The target is an outer membrane lipoprotein-sorting protein from Simiduia, possibly a single domain of it, and the binder is a 94-residue minibinder.

Target sequence: MATRMLFAALALVAAPTFASGLSQSEARALCDTQVSERQADQSDFKFRRNSMSDYRRGVYTFMYNYRAQSAGDTVSRKVKCVIEKDGGAIQTLEVEAGRWNF

Starting binder sequence: HIIKILNVYSDSDKLFLILLKLLLKYFPDPDIEIIAQRFDPGALPGGDENTATIIVTIIDENGEETIKQNTYDLDDGYDDEDIARKAVKLAASA

This is the structural model for those sequences.
């Protein structure tokens, strides 16, 4: 008689490895996500287009600005985010009152 | 034997011409090759007629690349000469 074998479900396979690491746009999006998550008292984030990025030796540095709502007031913040191209580990995430001028 | 590539994403012909003039003034060194080119700002994600983006790629004598990028929201009151001077500083900062 034929033996039945059950498929092992592969739903628990480790996440796929991404070749070549993050693009600048992908890295910036991770920074934006982390800003939104860490600023739990803020909502309606509006990231401004005036910005800087730098890339060297596998590391992106972003400096940019956003506005958001906090307790019914509009707040302005400046961001510095240092993030690795490979794997997207954030080395530095600083969010402060104020605005970068480039 | 050092290469600096400036890609300028702007609708402003005036910005680009000011930048070229400043590059000739501030980078006379024959050992540094400057390549400057203008693109439509919409070619970048999030770009339009109200942005100017400067991307500087620097290739050193060992072939190692550094990429520096600044984006300016023109609604913030930057004029073309201001952006061109900042682009020269960006190119010089390597």
């Amino acid at each position: 008689m034929a033996t039945r074998m059950l498929f092992a479900a592969l739903a628990l396979v480790a996440a796929p490895t991404f070749a070549s690491g993050l693009s600048q746009s992908e890295a910036r999006a991770l920074c934006d996500t982390q800003v939104s998550e860490r600023q739990a008292d803020q909502s309606d984030f509006k990231f401004r287009r005036n910005s800087m990025s730098d890339y060297r030796r596998g590391v992106y540095t972003f400096m940019y600005n956003y506005r958001a709502q906090s307790a019914g007031d509009t707040v302005s913040r400046k961001v510095k985010c240092v993030i690795e191209k490979d794997g997207g580990a954030i080395q530095t995430l600083e969010v402060e009152a104020g605005r970068w001028n480039f | 034997h050092i290469i600096k590539i400036l890609n300028v994403y702007s609708d402003s012909d005036k910005l680009f011409l000011i930048l070229l003039k400043l590059l000739l003034k501030y980078f006379p060194d024959p050992d540094i090759e400057i390549i400057a080119q203008r693109f439509d700002p919409g070619a970048l994600p999030g770009g339009d007629e109200n942005t100017a983006t400067i991307i500087v790629t620097i290739i050193d004598e060992n072939g190692e690349e550094t990429i520096k990028q600044n984006t300016y929201d023109l609604d913030d009151g930057y004029d073309d000469e201001d952006i061109a001077r900042k682009a020269v500083k960006l190119a010089a900062s390597a």

The site centers on a target strand running from Ser51 to Arg56, flanked by loops carrying Arg48, Arg49, Asn50 and Arg57, with Gln24 and Phe102 nearby. The binder's fourth strand lies alongside it, with binder Ile67, Gln69 and Thr71 making backbone hydrogen bonds to target Tyr55, Ser53 and Ser51. Every structure and outcome here comes from computational prediction, and none from measurement.

Q: Binder Asp73, on the fourth strand, rests against target Arg49 and forms a salt bridge with it. What does D73K do?

A: It brings a large predicted loss against the starting design, and the binder can no longer be placed reliably. Lysine puts a positive charge beside the arginine, so attraction probably turns into repulsion.

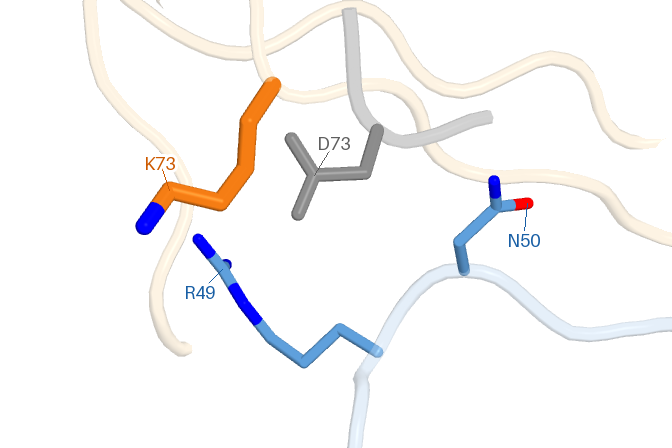
D73K is shown near target Arg49 and Asn50, with the old side chain in gray, the new one in orange and target residues in blue. Here and below, any dashes link polar atoms that lie close in one sampled model; the text follows the consensus of the predictions, so the two can differ.

Q: At the other end of that strand, binder Glu64 lies against target Arg57 in a salt bridge. How does E64K fare?

A: The calculation strongly disfavors it and finds no dependable binding arrangement. This end of the site also presents arginines, which would be expected to repel a lysine.

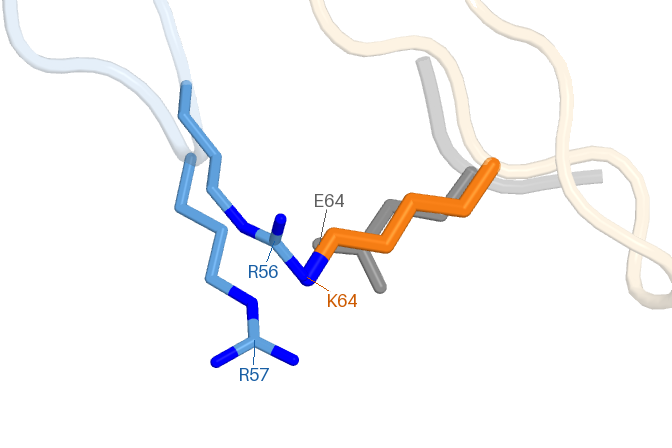
E64K is overlaid on the earlier design's pose, beside target Arg56 and Arg57.

Q: Binder Gly46, in a loop, grazes target Arg49, while binder Ile67 meets target Tyr55 with backbone and side chain. What follows from G46W with I67N?

A: A large predicted loss follows, with no trustworthy model of the complex. Tryptophan may crowd the loop, and asparagine offers an aromatic ring less nonpolar surface than isoleucine does. Either substitution could be responsible.

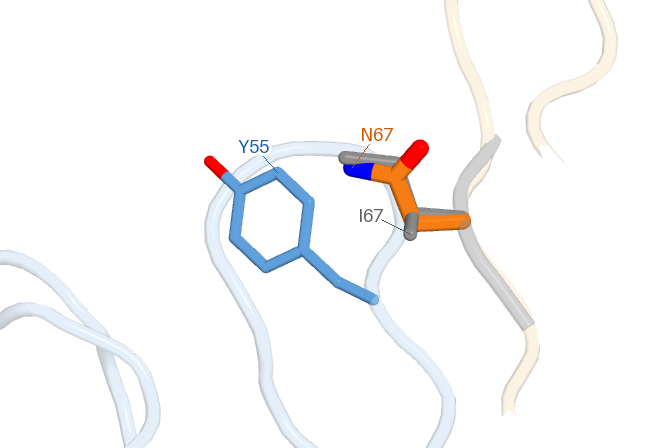
I67N is overlaid on the earlier design's pose, next to target Tyr55.

Q: Binder Asp76, in a loop, forms salt bridges with target Arg48 and Arg99. Binder Lys86, on the second helix, leans on target Phe102 and hydrogen bonds to its backbone. What about D76N with K86A?

A: The pair is disfavored by the calculation, and the binder's position becomes uncertain. Asparagine removes a charge and alanine removes most of a long side chain, but their effects cannot be separated here.

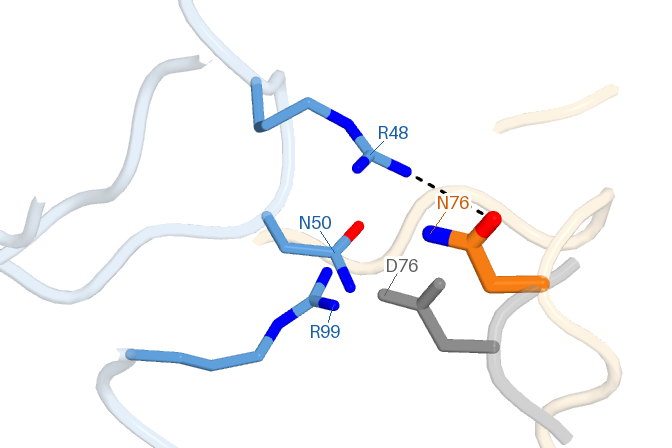
D76N is shown with target Arg48, Asn50 and Arg99.

Q: Binder Lys68, on the fourth strand, pairs its charge with target Asp54. What is the effect of K68A?

A: The predicted loss is large, and no convincing complex emerges. Alanine has neither the charge to attract Asp54 nor much reach toward it, so the cost could reflect lost charge, lost bulk or both.

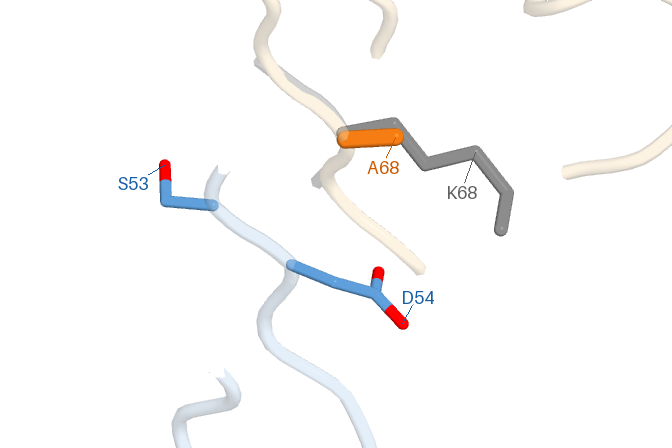
K68A is shown with target Ser53 and Asp54.

Q: Binder Asp48 makes a salt bridge from its loop to target Arg49, and binder Ile67 sits against target Tyr55. How do D48N and I67M fare together?

A: They are strongly disfavored by the calculation, which cannot settle on a placement. Neutralizing the aspartate plausibly reduces the attraction to Arg49, while flexible methionine may support the strand less well than isoleucine.

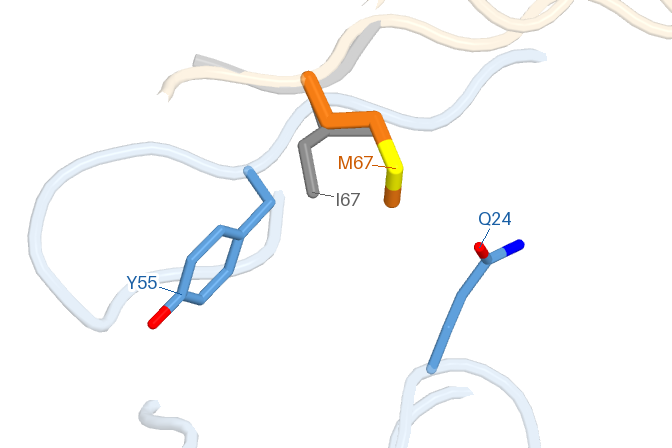
I67M is overlaid on the earlier design's pose, with target Gln24 and Tyr55.

Q: Binder Glu64 pairs with target Arg57, and binder Asn70, further along the fourth strand, contacts target Met52. What happens with E64Q and N70P?

A: The result is a large predicted loss, with the binding geometry unresolved. Proline lacks a backbone amide hydrogen and tends to distort strands, so it may upset the pairing with the target. The missing charge at position 64 could also contribute.

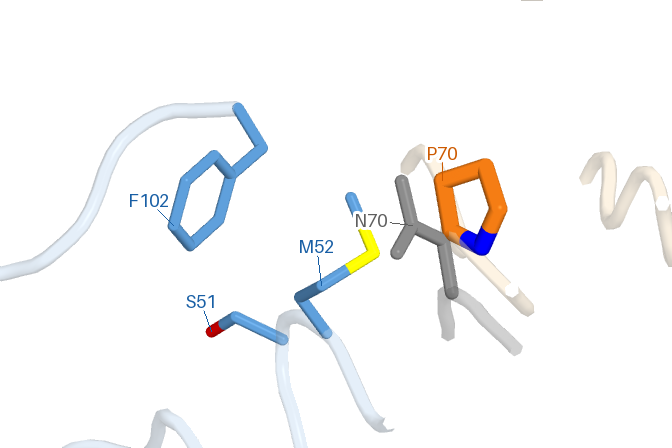
N70P is shown with target Ser51, Met52 and Phe102.

Q: Binder Ile67 touches target Tyr55, and binder Asp73 pairs with target Arg49. What comes of I67V with D73N?

A: The calculation disfavors this design by a wide margin and gives no reliable structure of the complex. Valine trims just one carbon, while asparagine keeps roughly the shape of aspartate without its charge. The D73K result makes the charge a reasonable suspect, though valine is not cleared.

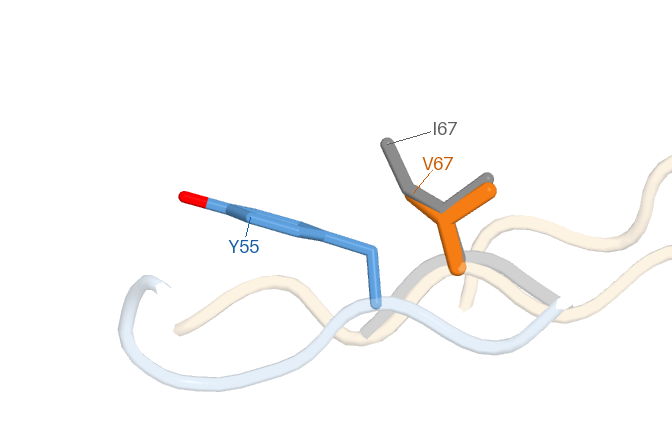
I67V is overlaid on the earlier design's pose, beside target Tyr55.

Q: Binder Gly46 lies at the fringe of target Arg49, and binder Lys86 packs against and hydrogen bonds to target Phe102. What do G46T and K86I do?

A: The prediction is essentially unchanged, so the starting design is kept. Thr46 still only brushes Arg49, and Ile86 makes scant contact with Phe102, without the hydrogen bond. Elsewhere, binder Asp76 gains a hydrogen bond to target Asn50, and binder Asp73 gains a backbone hydrogen bond to the same residue. These may compensate, or the lysine's contacts may simply matter little.

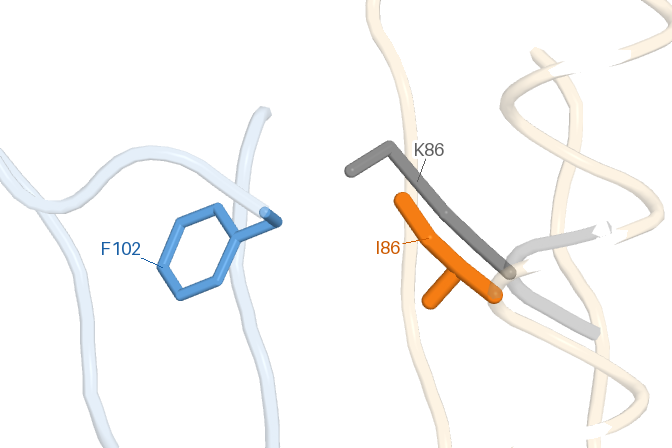
K86I is shown with target Phe102.

Q: Binder Gln69 pairs its backbone with target Ser53 and also hydrogen bonds to target Gln24. How does Q69L compare?

A: It gives a predicted loss. Leu69 keeps the backbone pairing, but its nonpolar side chain cannot bond to Gln24, and the binder shifts. Binder Asp73 and Asp76 gain hydrogen bonds to target Asn50, while binder Tyr78 loses its own and Asp76 loses its salt bridge to target Arg99. The glutamine may help hold this design in position.

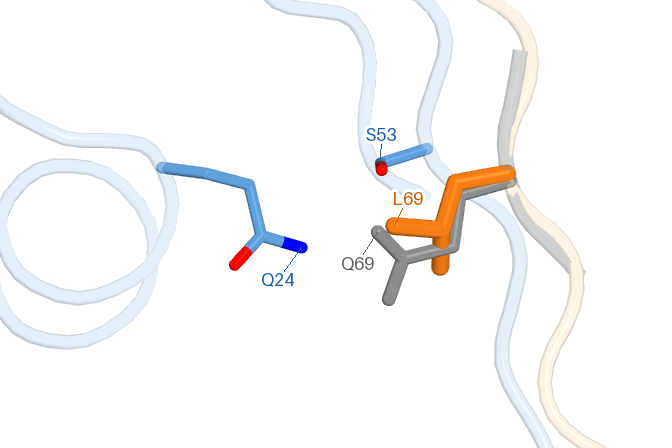
Q69L is shown with target Gln24 and Ser53.

Q: Binder Gln69 reaches target Gln24, and binder Asp76 pairs with target Arg48 and Arg99. What if Q69L is combined with D76K?

A: The predicted loss is large, and the binder has no well-defined placement. Since this is a bigger setback than Q69L alone, the lysine probably adds a penalty by bringing positive charge toward the arginines.

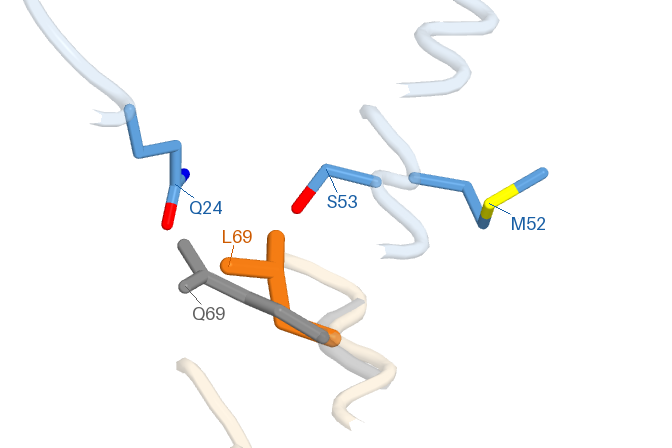
Q69L is overlaid on the earlier design's pose, with target Gln24, Met52 and Ser53.

Q: Binder Glu64 offers target Arg57 both packing and an opposite charge. What does E64A do?

A: It is heavily disfavored by the calculation, leaving no credible bound arrangement. Alanine introduces no repulsion, so the glutamate itself appears to contribute through its charge, its length or both.

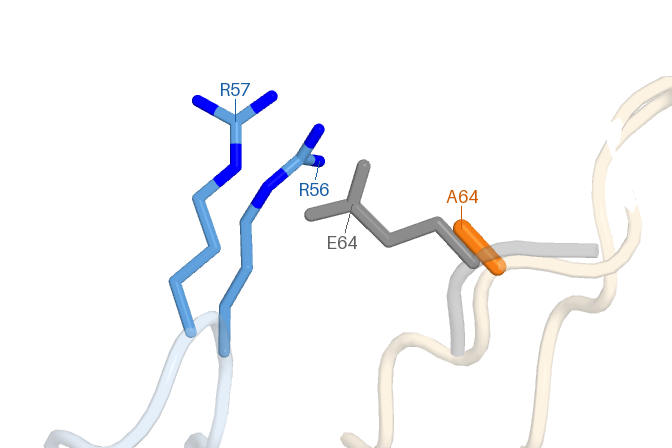
E64A is overlaid on the earlier design's pose, near target Arg56 and Arg57.

Q: Binder Thr51, on the third strand, lies against target Arg49, and binder Lys68 forms a salt bridge with target Asp54. What is the result of T51V with K68L?

A: This is a predicted loss, and the starting sequence remains the best design so far. Val51 still contacts Arg49, Leu68 rests on Asp54 without a salt bridge, and binder Glu64 stops packing against target Arg57. The cost could come from any of these changes, including removal of the threonine hydroxyl.

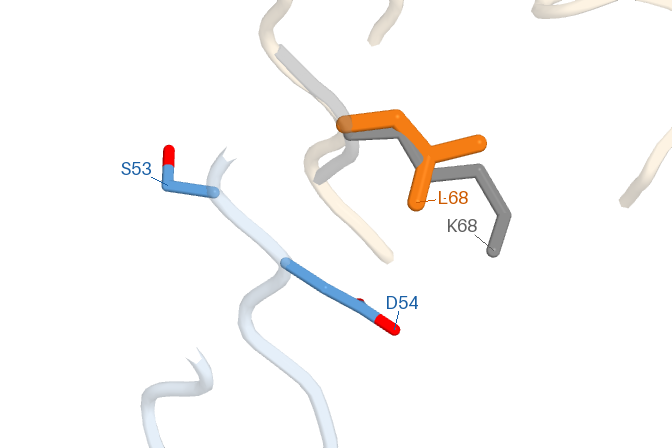
K68L is shown with target Ser53 and Asp54.

Q: Binder Asn70 sits against target Met52, within the paired stretch of strand. How does N70S fare?

A: It is favored by the calculation and becomes the best design so far. Ser70 only skims target Ser51 and Met52. Binder Asp73 and Asp76 gain hydrogen bonds to target Asn50, while binder Tyr78 loses its bond there and Asp76 loses its salt bridge to target Arg99. The same rearrangement accompanies the disfavored Q69L, so it does not explain the gain. Serine may simply fit the strand more comfortably than asparagine, while keeping the backbone amide hydrogen that proline lacks.

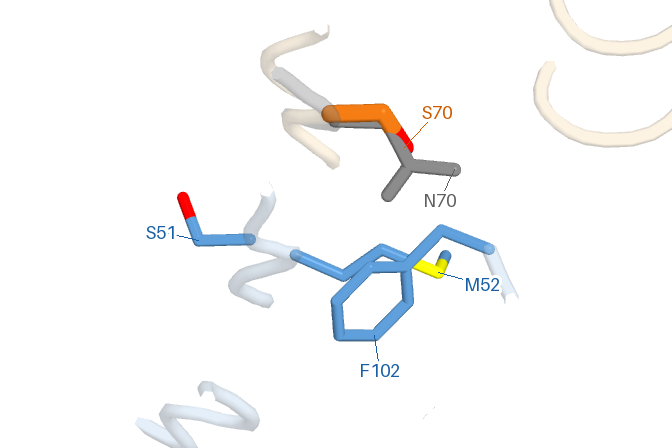
N70S is shown with target Ser51, Met52 and Phe102.

Q: With Ser70 carried forward, binder Glu64 forms salt bridges with target Arg56 and Arg57, and binder Asp76 pairs with target Arg48 and hydrogen bonds to target Asn50. What do E64Q and D76S do?

A: Together they cause a large predicted loss, and the complex cannot be modelled with confidence. Each removes a negative charge facing arginine, which probably reduces attraction at both ends of the site. Neither is kept.

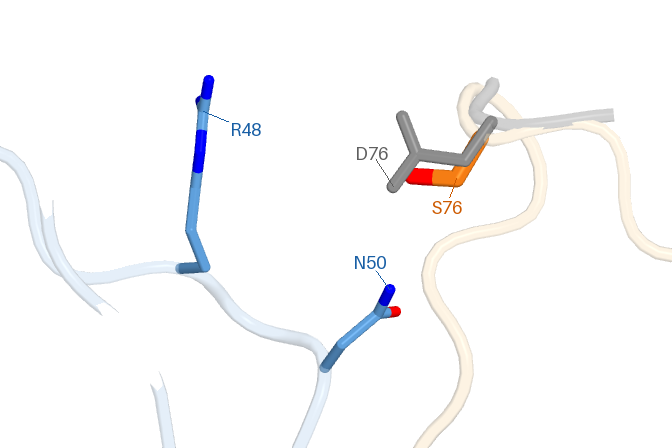
D76S is shown with target Arg48 and Asn50.

Q: Binder Ile32, on the second strand, has no consistent contact with the target, while binder Thr66, on the fourth, touches target Arg56. What happens when I32V and T66Q are added to the Ser70 design?

A: A large predicted gain makes this the best design so far, and both substitutions carry forward. Gln66 keeps the contact with Arg56 and also reaches target Asp54, lying against it and forming a hydrogen bond. Val32 still makes no lasting contact. The longer polar side chain at position 66 is the more visible explanation, but an effect of Val32 on the binder's fold cannot be excluded.

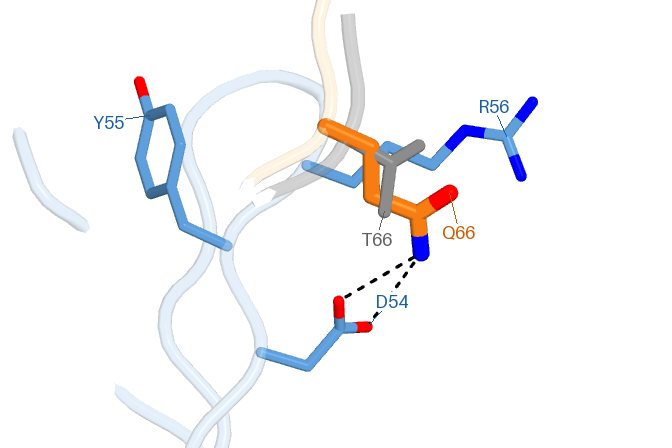
T66Q is shown with target Asp54, Tyr55 and Arg56.

Q: In that design, binder Lys68 pairs with target Asp54, and binder Asp76 has a salt bridge to target Arg48 and a hydrogen bond to target Asn50. What comes of K68L with D76H?

A: The calculation favors the pair, and both are kept. Leu68 packs against Asp54, and His76 hydrogen bonds to Arg48 and Asn50. Binder Gln66 stops packing against Asp54 but keeps its hydrogen bond, while binder Gln69 loses its bond to target Gln24. Packing and hydrogen bonding apparently can replace the salt bridges here. K68L is disfavored when paired with T51V in the starting design, so the difference may lie in its partner or in the substitutions acquired since, and neither new residue can take sole credit.

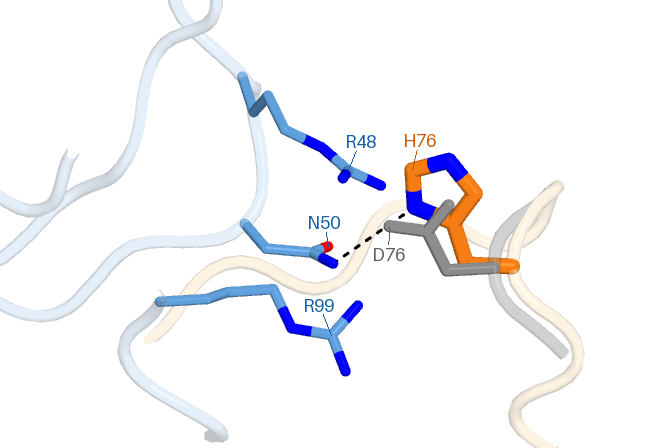
D76H is shown with target Arg48, Asn50 and Arg99.

The best design overall carries I32V, T66Q, K68L, N70S and D76H. It represents a large predicted gain over the start, and its interface is modelled with confidence.

Final binder sequence: HIIKILNVYSDSDKLFLILLKLLLKYFPDPDVEIIAQRFDPGALPGGDENTATIIVTIIDENGEEQILQSTYDLDHGYDDEDIARKAVKLAASA

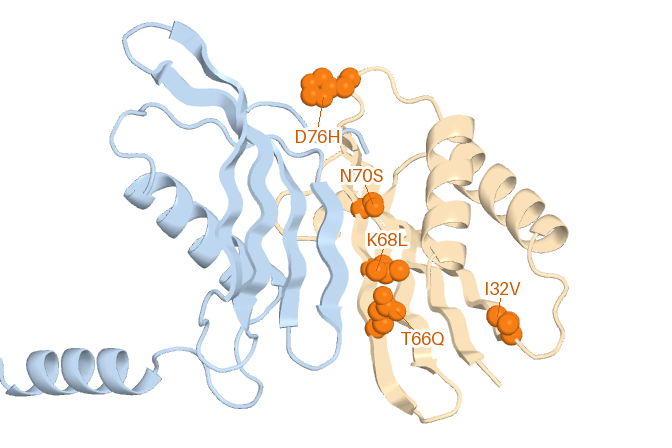
The whole final complex is shown with the target in pale blue, the binder in pale orange and the side chains that differ from the start as orange spheres.

The predictions favor a binder strand whose backbone at positions 67, 69 and 71 pairs with target Tyr55, Ser53 and Ser51. Along it, they prefer serine to asparagine at 70 and glutamine to leucine at 69. Isoleucine stays at 67 against Tyr55, although its replacements are only tested alongside other substitutions. Facing target Asp54, the favored design has a long hydrogen-bonding glutamine at 66, introduced together with Val32, and a side chain at 68 large enough to make contact, whether lysine or, in the final setting, leucine.

Around the target's arginines, the predictions favor acidic or hydrogen-bonding partners. Binder Asp48 and Asp73 pair with target Arg49, with binder Thr51 packed beside it, and position 76 can use aspartate or histidine to engage target Arg48 and Asn50. Binder Glu64 is worth retaining because every design that replaces it is strongly disfavored, even though it is not among the final model's main contacts. Binder Tyr78 lies against target Asn50, and binder Tyr72 and Lys86 against target Phe102, with position 86 appearing to allow some variation. The calculations argue against lysine at 64, 73 or 76 and alanine at 64 or 68, and, less directly, against neutralizing the aspartates around Arg49 or placing proline in the paired strand.